Nanobody against the DUF2325 domain-containing protein from Polyangiaceae bacterium

The surface covered by this nanobody is made of the target's last helix, with its greasy C-terminal end, the exposed edge of a neighbouring strand, and a few loop residues around them. The patch mixes apolar side chains with several basic ones. The target is the DUF2325 domain-containing protein from Polyangiaceae bacterium, and the binder is a single-domain antibody of 125 residues. All structures and outcomes on this page are computed predictions of interface quality, and no experiment stands behind them.

Target sequence: MSKIVQRNNGSFLEAGMRIAVIGGHDRSEVALGAVARESGHELEFHPGHVGGRGANEIRRIVARADLVVVVTDVNSHGAVNVARGEARKHHHRVVYTKRFGTHQLERLLMAG
Starting binder sequence: QVQLVESGGGVVQPGRSLRLSCAASGSTSSINVMGWYRQAPGKQRELVASINSDGSRTNYADSVKGRFTISRDNSKNTMYLQMNSLKPEDTAVYYCYAFALYPPTPYIFDADDYWGQGTQVTVSS

Predicted starting complex, target first:
């Protein structure tokens, strides 16, 4: 729980969050980043490839995040496992979702 | 699983009102955000209004602010859209939308979204 900030008025949202998105179509990165910035957040995207330096890149992104989103329909089992393990190490909240576009991000940030 | 059923659409004259309803069934305790989207012919589906679980946060498209009001009655698992001062440009299929978070543990959430089948609103003389 050390990395999870108590939600104000029962929402997931807090000011200035770093959001990690692991998996999904890499063409979504720019649009997701824009929505996050408009809401006062930063977003880091990784397409979910674990080969080469991919696994360590995922670990670094997840380690510095406040919230982790794992997109399951466009991902690898390796990337899902790496993200889950690193998030558990840091006690980060993890949201699993089949698809994650801009409207899902907007609704997630409104959820409470 | 969540099922969403819209009602209340129809044909009305400009300046009149309609009230849309969306009844949710299934795993309704997991619904965190509900909303209305609309799609006119040849246009992209756009957000009209959204509301969080306790109604404390709402969001409206600029084109409907001051005319439309979203609300929800959690005891009936029903969301409403009161549409006043309707204009021809409000003509569209209106879709109910729900965003659910399933929290099996304090740290792990499964997110899903659900759509209704839509209800037609036509504003014309």
């Amino acid at each position: 729980m050390s990395k999870i900030v108590q939600r104000n008025n029962g929402s997931f949202l807090e000011a200035g969050m770093r959001i990690a998105v692991i998996g999904g179509h890499d063409r979504s990165e720019v649009a997701l980043g824009a929505v996050a910035r408009e809401s006062g957040h930063e977003l880091e995207f990784h397409p979910g490839h674990v080969g080469g330096r991919g696994a360590n890149e995922i670990r670094r992104i997840v380690a510095r995040a406040d919230l982790v989103v794992v997109v399951t329909d466009v991902n690898s089992h390796g990337a899902v496992n790496v993200a889950r393990g690193e998030a558990r190490k840091h006690h980060h909240r993890v949201v699993y979702t089949k698809r994650f576009g801009t409207h899902q991000l907007e609704r997630l940030l409104m959820a409470g | 699983q969540v099922q969403l059923v819209e009602s209340g659409g129809g044909v009305v004259q400009p300046g009149r009102s309609l009230r849309l309803s969306c009844a949710a069934s299934g795993s309704t305790s997991s619904i965190n955000v509900m909303g209305w989207y609309r799609q006119a012919p040849g246009k992209q589906r756009e957000l009209v209004a959204s509301i969080n679980s306790d109604g404390s946060r709402t969001n409206y498209a600029d084109s409907v602010k001051g005319r439309f009001t979203i609300s929800r009655d959690n005891s009936k698992n029903t969301m409403y859209l009161q549409m006043n001062s309707l204009k021809p440009e409000d003509t569209a299929v209106y879709y109910c939308y729900a965003f659910a978070l399933y929290p099996p543990t304090p740290y792990i959430f499964d997110a899903d979204d659900y759509w209704g089948q839509g209800t037609q609103v036509t504003v014309s003389s």

Both chains are numbered sequentially from their first residue, so binder positions do not follow an antibody numbering scheme. On the target, the helix contributes H103, Q104, R107, L108, L109, M110 and A111, and the strand runs from V94 to T97. F12, L13, H91, H92, R93, R99 and G112 lie in loops.

In the starting design, CDR3 does most of the work. Its Y107, I108, F109 and A111 run along the target strand, with backbone hydrogen bonds to V94 and Y96, while Y97, F99 and L101 cover the helix around R107 and L108. CDR1 and CDR2 reach the helix end through N32, V33 and S50, and framework residues Y37 and L47 meet R107. This design is the first reference. Each candidate below is compared with the reference of the moment and replaces it only if it is predicted to bind better.

1. Binding is evaluated for S50N, a CDR2 mutation, which is predicted neither to help nor to hurt. In the reference, binder S50 rests against target M110; N50 only grazes it. Elsewhere, binder L101 picks up target F12, and binder D113 forms a salt bridge with target R107. These gains may offset the weaker contact at M110. The reference stays as it is.

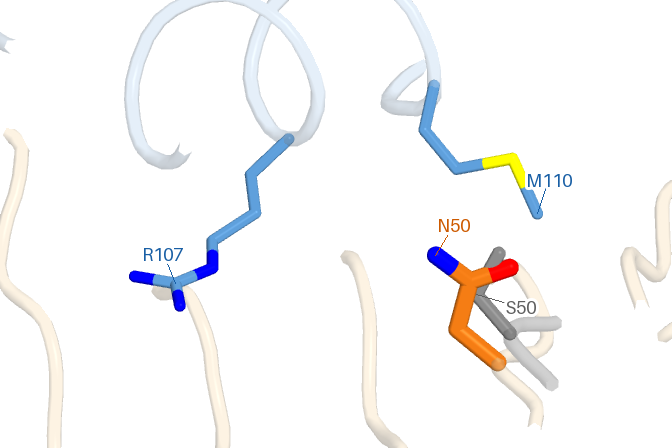
Close-up of S50N with target residues R107 and M110; the old side chain is gray, the new one orange and the target's residues blue. Each close-up shows one of several predicted models, with close polar atoms joined by dashes; the text counts only contacts that most of the models share.

2. With D113N in place, near the end of CDR3, binding to the target is predicted to be weaker than for the reference. Binder D113 hydrogen-bonds to target Q104, whereas N113 hydrogen-bonds to target R107 instead. Binder S50 also loses its contact with M110. Asparagine is close to aspartate in size but has no charge, so the likely cost is the loss of a negative charge beside the basic residues R99 and R107. The mutation is dropped.

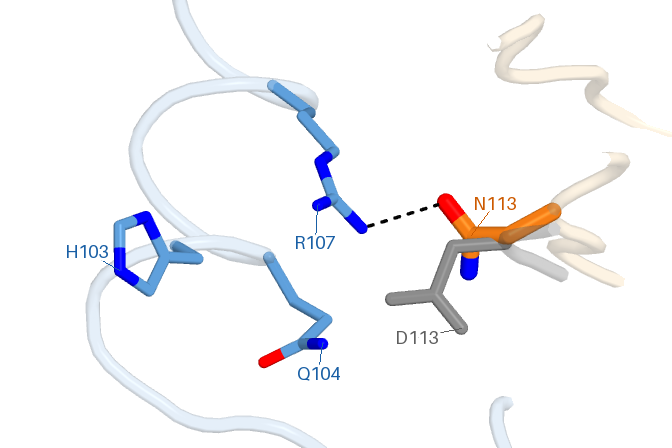
Close-up of D113N with target residues H103, Q104 and R107.

3. Once N52S is considered, a CDR2 mutation, binding is expected to stay level with the reference. N52 makes only marginal contact with target M110, and the smaller S52 does the same. With so little contact before or after, the side chain probably has little to lose here. The reference is unchanged.

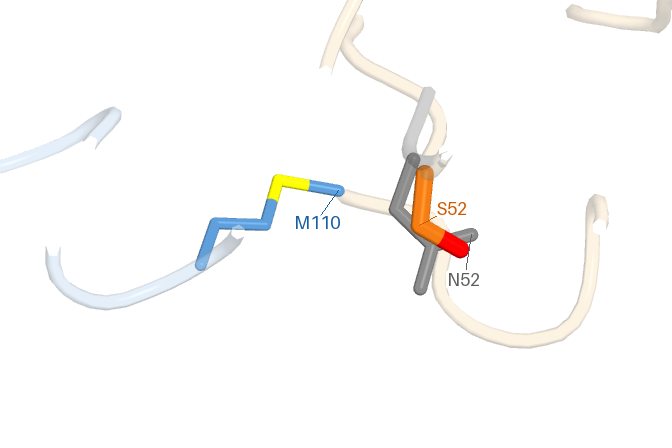
Close-up of N52S with target residue M110.

4. Provided N52E, F99Y, Y107L and D113K are present together, the binder's hold on the target is predicted to loosen, and by a large margin. N52 sits in CDR2 and the other three in CDR3. In the reference, F99 covers target R107 and L108, Y107 lies against H91 and pairs through its backbone with V94, and D113 hydrogen-bonds to Q104. The model cannot place the new version reliably, so no replacement contacts can be read. One plausible contributor is K113, which swaps a negative charge for a positive one near target arginines, but the four mutations are not separated and none can be blamed alone. None is kept.

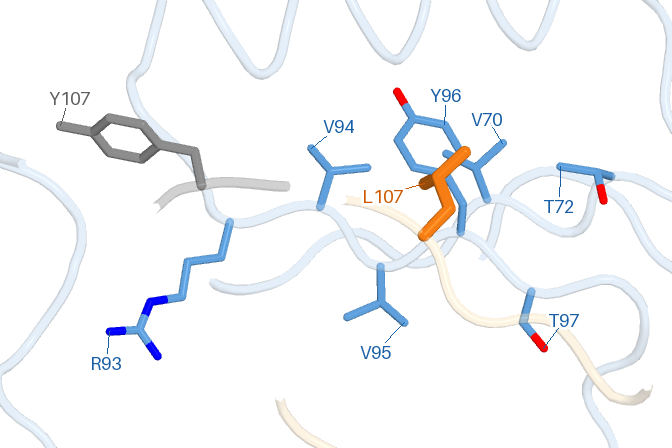
Close-up of Y107L, the variant laid onto the earlier design's pose, with target residues V70, T72, R93, V94, V95, Y96 and T97.

5. Binding is evaluated for V33F, a CDR1 mutation, which is predicted to hurt binding badly. Binder V33 nestles against target R107, M110 and A111. F33 keeps the first two but loses A111, and binder S50 lets go of M110. New contacts do appear, with binder Y97 hydrogen-bonding to R107 and L101 reaching F12, yet they do not rescue the prediction. The larger ring is probably too bulky for the space valine fills. The reference keeps V33.

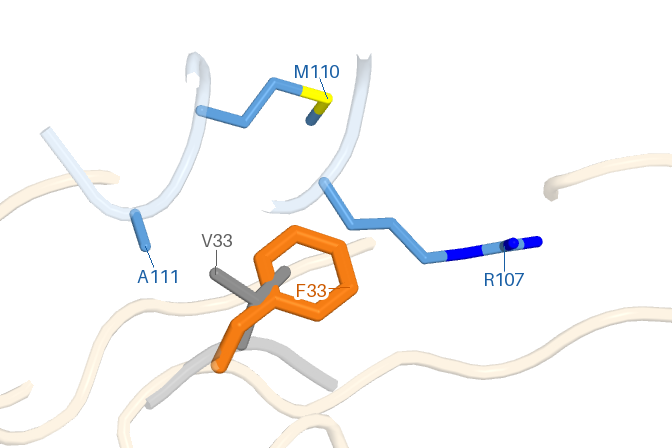
Close-up of V33F with target residues R107, M110 and A111.

6. With A111N in place, a CDR3 mutation, binding is predicted to be weaker than for the reference. Binder A111 pairs through its backbone with target Y96. N111 gives that up for a hydrogen bond to T97, and the whole pose shifts. Binder D113 trades its bond to Q104 for a salt bridge with R107, and S50 loses M110. A larger, polar side chain probably disturbs the close backbone pairing at this point. A111 stays.

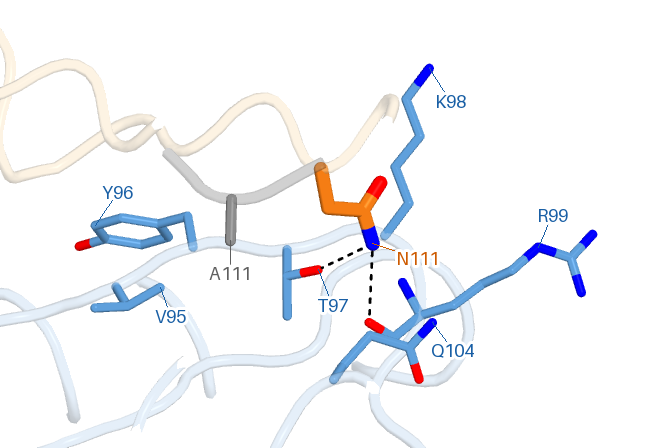
Close-up of A111N with target residues V95, Y96, T97, K98, R99 and Q104.

7. Once Y107E is considered, a CDR3 mutation, binding is expected to stay level with the reference. The tyrosine ring lies against target H91, and E107 loses that contact. The backbone hydrogen bond to target V94 survives. This suggests that the backbone matters more than the side chain at this position. The reference is not replaced.

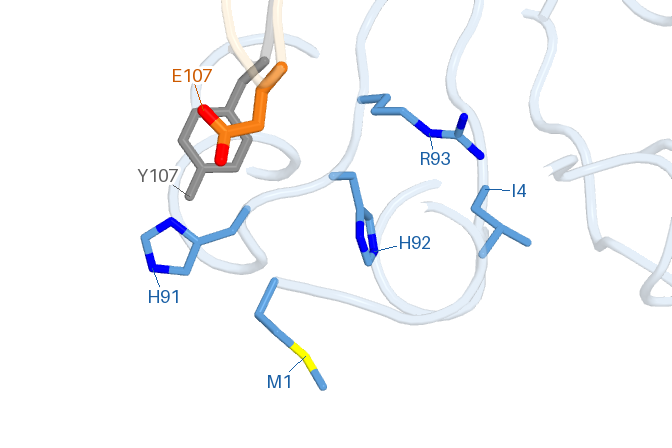
Close-up of Y107E with target residues M1, I4, H91, H92 and R93.

8. Provided Y107W is present, at the same CDR3 position, the binder's hold on the target is predicted to stay much as it was. The tryptophan turns from target H91 to R93, and the backbone bond to V94 is again preserved. One aromatic contact is exchanged for another, which may be why little changes. Y107 remains in the reference.

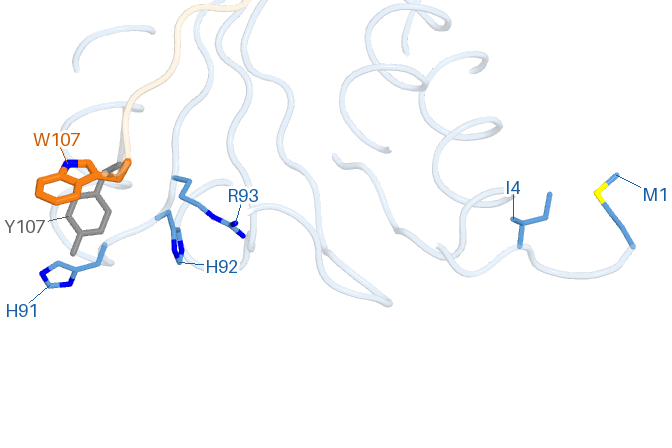
Close-up of Y107W with target residues M1, I4, H91, H92 and R93.

9. Binding is evaluated for P104I, in the middle of CDR3, which is predicted to help. Neither P104 nor I104 has a lasting contact with the target. The one recorded gain is nearby, where binder L101 now reaches target V95. That contact may contribute, but it is thin evidence, and the contacts do not really explain the improvement. P104I is carried forward, and the design containing it becomes the reference.

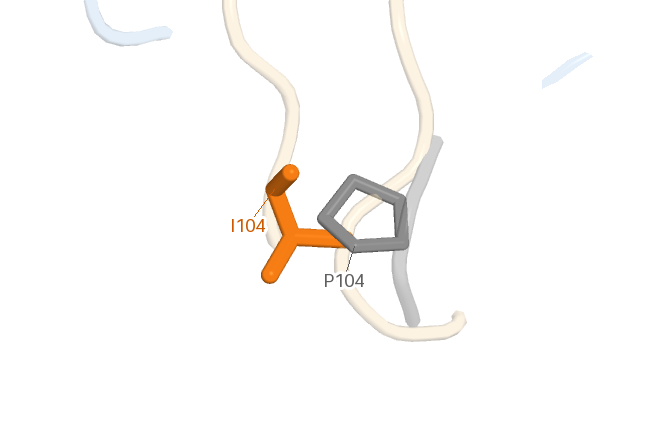
Close-up of P104I, with no target residue close enough to be drawn.

10. With I108V in place, a CDR3 mutation, binding is predicted to be about the same as for the new reference. Both I108 and V108 lie against target Y96, and binder F109 gains a contact with F12. Valine is one carbon shorter but equally apolar, so it probably does the same job. On its own, the mutation is not carried forward.

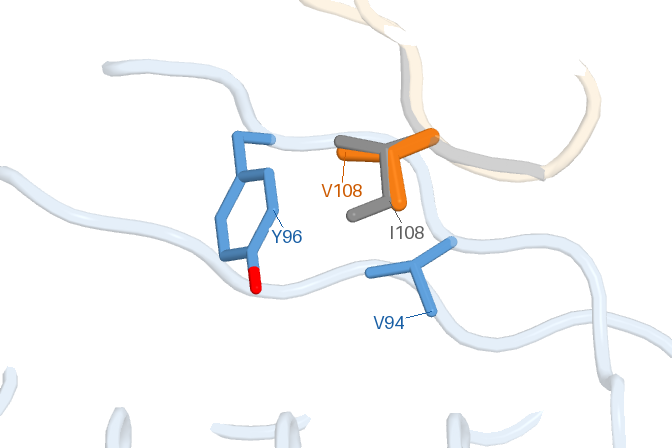
Close-up of I108V with target residues V94 and Y96.

11. Once I108V, F109Y, D110N and D113E are considered together, all in CDR3, binding is expected to increase relative to the reference. V108 keeps its place on target Y96. Y109 still touches V95 and keeps its backbone bonds to V94 and Y96, but moves from R93 to F12. N110, like D110, hardly meets Y96. D113 has a salt bridge with R99 and a hydrogen bond to Q104; E113 hydrogen-bonds to H103 and Q104 and lies along Q104. The longer acid may reach the helix better, though the gain cannot be assigned to one mutation. I108V alone is neutral in the same background, so it does not account for the gain by itself. All four are carried forward with P104I.

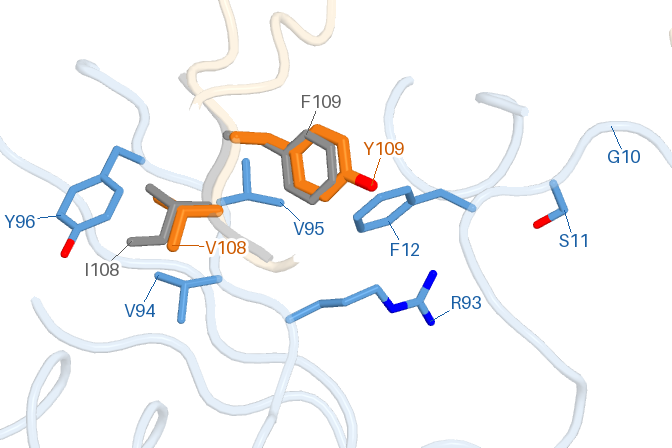
Close-up of F109Y and I108V with target residues G10, S11, F12, R93, V94, V95 and Y96.

12. Provided D54S is present, a CDR2 mutation, the binder's hold on the target is predicted to stay the same. Neither D54 nor S54 keeps a steady contact with the target. Losing a charge this far from the interface probably matters little. The reference keeps D54.

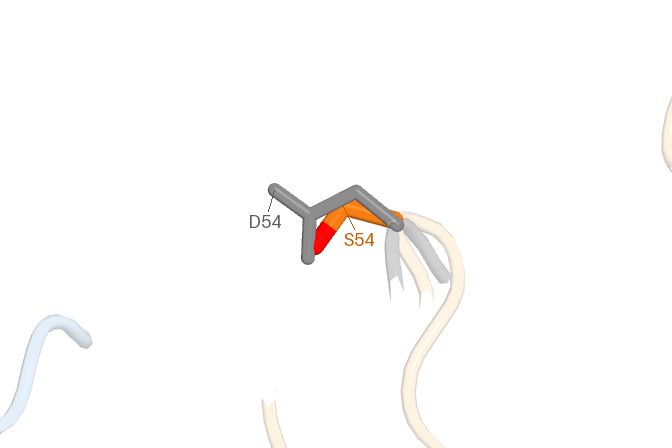
Close-up of D54S, with no target residue close enough to be drawn.

13. Binding is evaluated for R57V, at the end of CDR2, which is predicted neither to help nor to hurt. The side chain of R57 hydrogen-bonds to the backbone of target L109 and lies against M110. V57 loses the hydrogen bond but stays on M110, where binder N52 joins it. The retained apolar contact may compensate for the lost polar one. R57 stays.

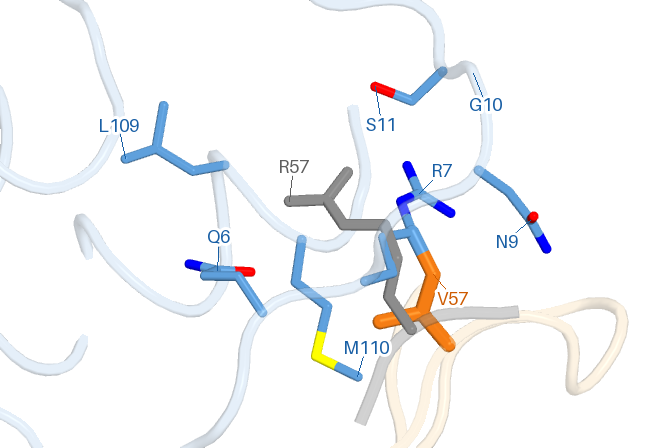
Close-up of R57V with target residues Q6, R7, N9, G10, S11, L109 and M110.

14. With N32A in place, a CDR1 mutation, binding is predicted to be stronger than for the reference. Both N32 and A32 sit against target A111, at the end of the helix. Around them, binder V33 gains R107, while R57 gives up its hydrogen bond to the L109 backbone and gains L13. A small apolar side chain probably suits the target's alanine better than a polar amide does. N32A is carried forward, and this design is the new reference.

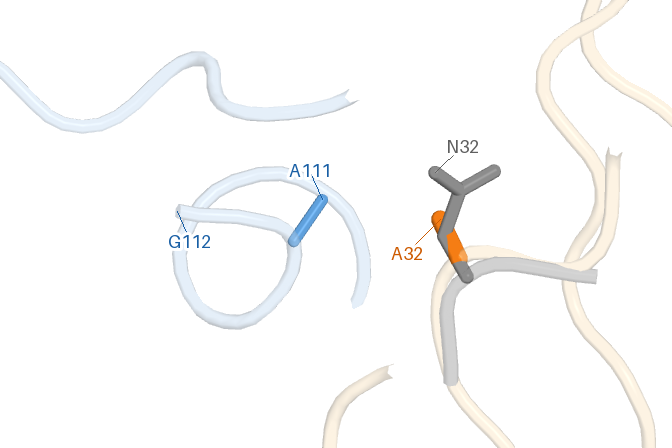
Close-up of N32A with target residues A111 and G112.

15. Once N52Y is considered, in CDR2, binding is expected to decrease sharply relative to the reference. N52 only brushes target M110 and G112, whereas Y52 settles firmly on M110. Binder Y109 also gains V95, but R57 loses both L13 and M110. The bulky ring probably crowds out its neighbour, so a fuller contact at one position does not mean a better interface. The mutation is dropped.

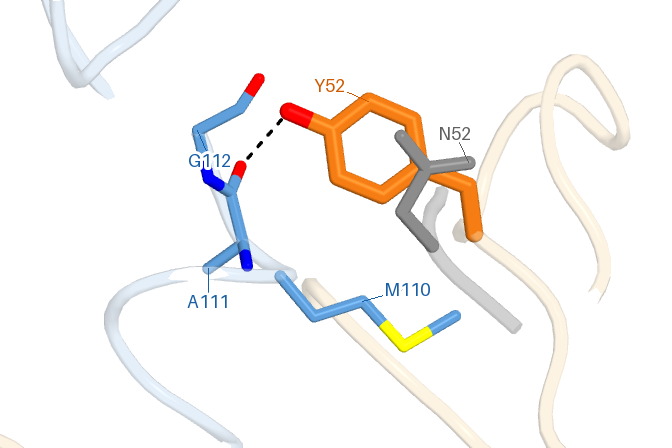
Close-up of N52Y with target residues M110, A111 and G112.

16. Provided A32W, Y97D, Y107H and A111T are present together, the first in CDR1 and the rest in CDR3, the binder's hold on the target is predicted to loosen greatly. W32 keeps target A111 and adds R7 and N9. D97 replaces the tyrosine's contact with R107 by a salt bridge. H107 moves from H91 to R93 and keeps its backbone bond to V94, while T111 keeps the backbone bond to Y96 and adds T97. The pose shifts, and the listed contacts alone do not explain so large a loss. No single mutation can be held responsible, and none is kept.

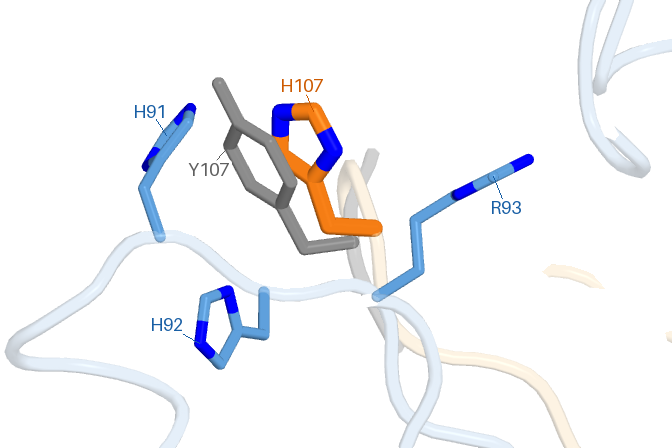
Close-up of Y107H with target residues H91, H92 and R93.

The best design overall is candidate 14, which carries N32A, P104I, I108V, F109Y, D110N and D113E. It is predicted to bind far better than the starting design, and its modelled interface is confident.

Final binder sequence: QVQLVESGGGVVQPGRSLRLSCAASGSTSSIAVMGWYRQAPGKQRELVASINSDGSRTNYADSVKGRFTISRDNSKNTMYLQMNSLKPEDTAVYYCYAFALYPITPYVYNADEYWGQGTQVTVSS

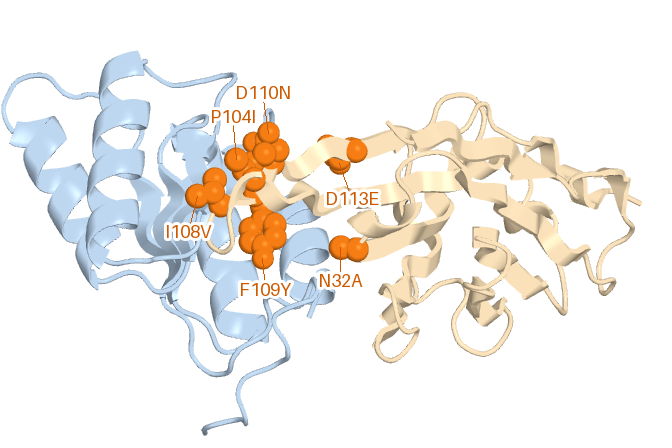
The whole final complex, with the target pale blue, the binder pale orange and the side chains that differ from the start shown as orange spheres.

What this target wants, as far as the predictions go, is a close fit at the helix end, an undisturbed backbone pairing along the strand, and an acid near the basic side of the helix. At the helix end, binder positions 32 and 33 favor small or medium apolar side chains. Alanine beats asparagine at 32, and valine is far better than phenylalanine at 33. Tryptophan at 32 appears only in a failed combination, so its own effect is unknown.

Along the strand, binder positions 107, 109 and 111 hold V94 and Y96 through their backbones. Position 107 tolerates tyrosine, glutamate or tryptophan, and 108 accepts isoleucine or valine against Y96. Position 111 is best left as alanine: asparagine weakens the prediction, and threonine occurs only in a failed group. Tyrosine at 109 belongs to a helpful group but is not tested alone.

Position 113 favors a negative charge facing Q104 and R99. Asparagine is worse, glutamate arrives with a successful group, and lysine with a failed one. Aromatic residues at 97 and 99 cover R107 in the final design; replacements there are tried only in failed combinations, so keeping them is the cautious choice.

CDR2 is more forgiving, since single changes at 50, 54 and 57 make little difference. Position 52 accepts serine but not the bulk of tyrosine. Finally, isoleucine at 104 helps without touching the target, a reminder that a contact list does not capture everything the prediction rewards.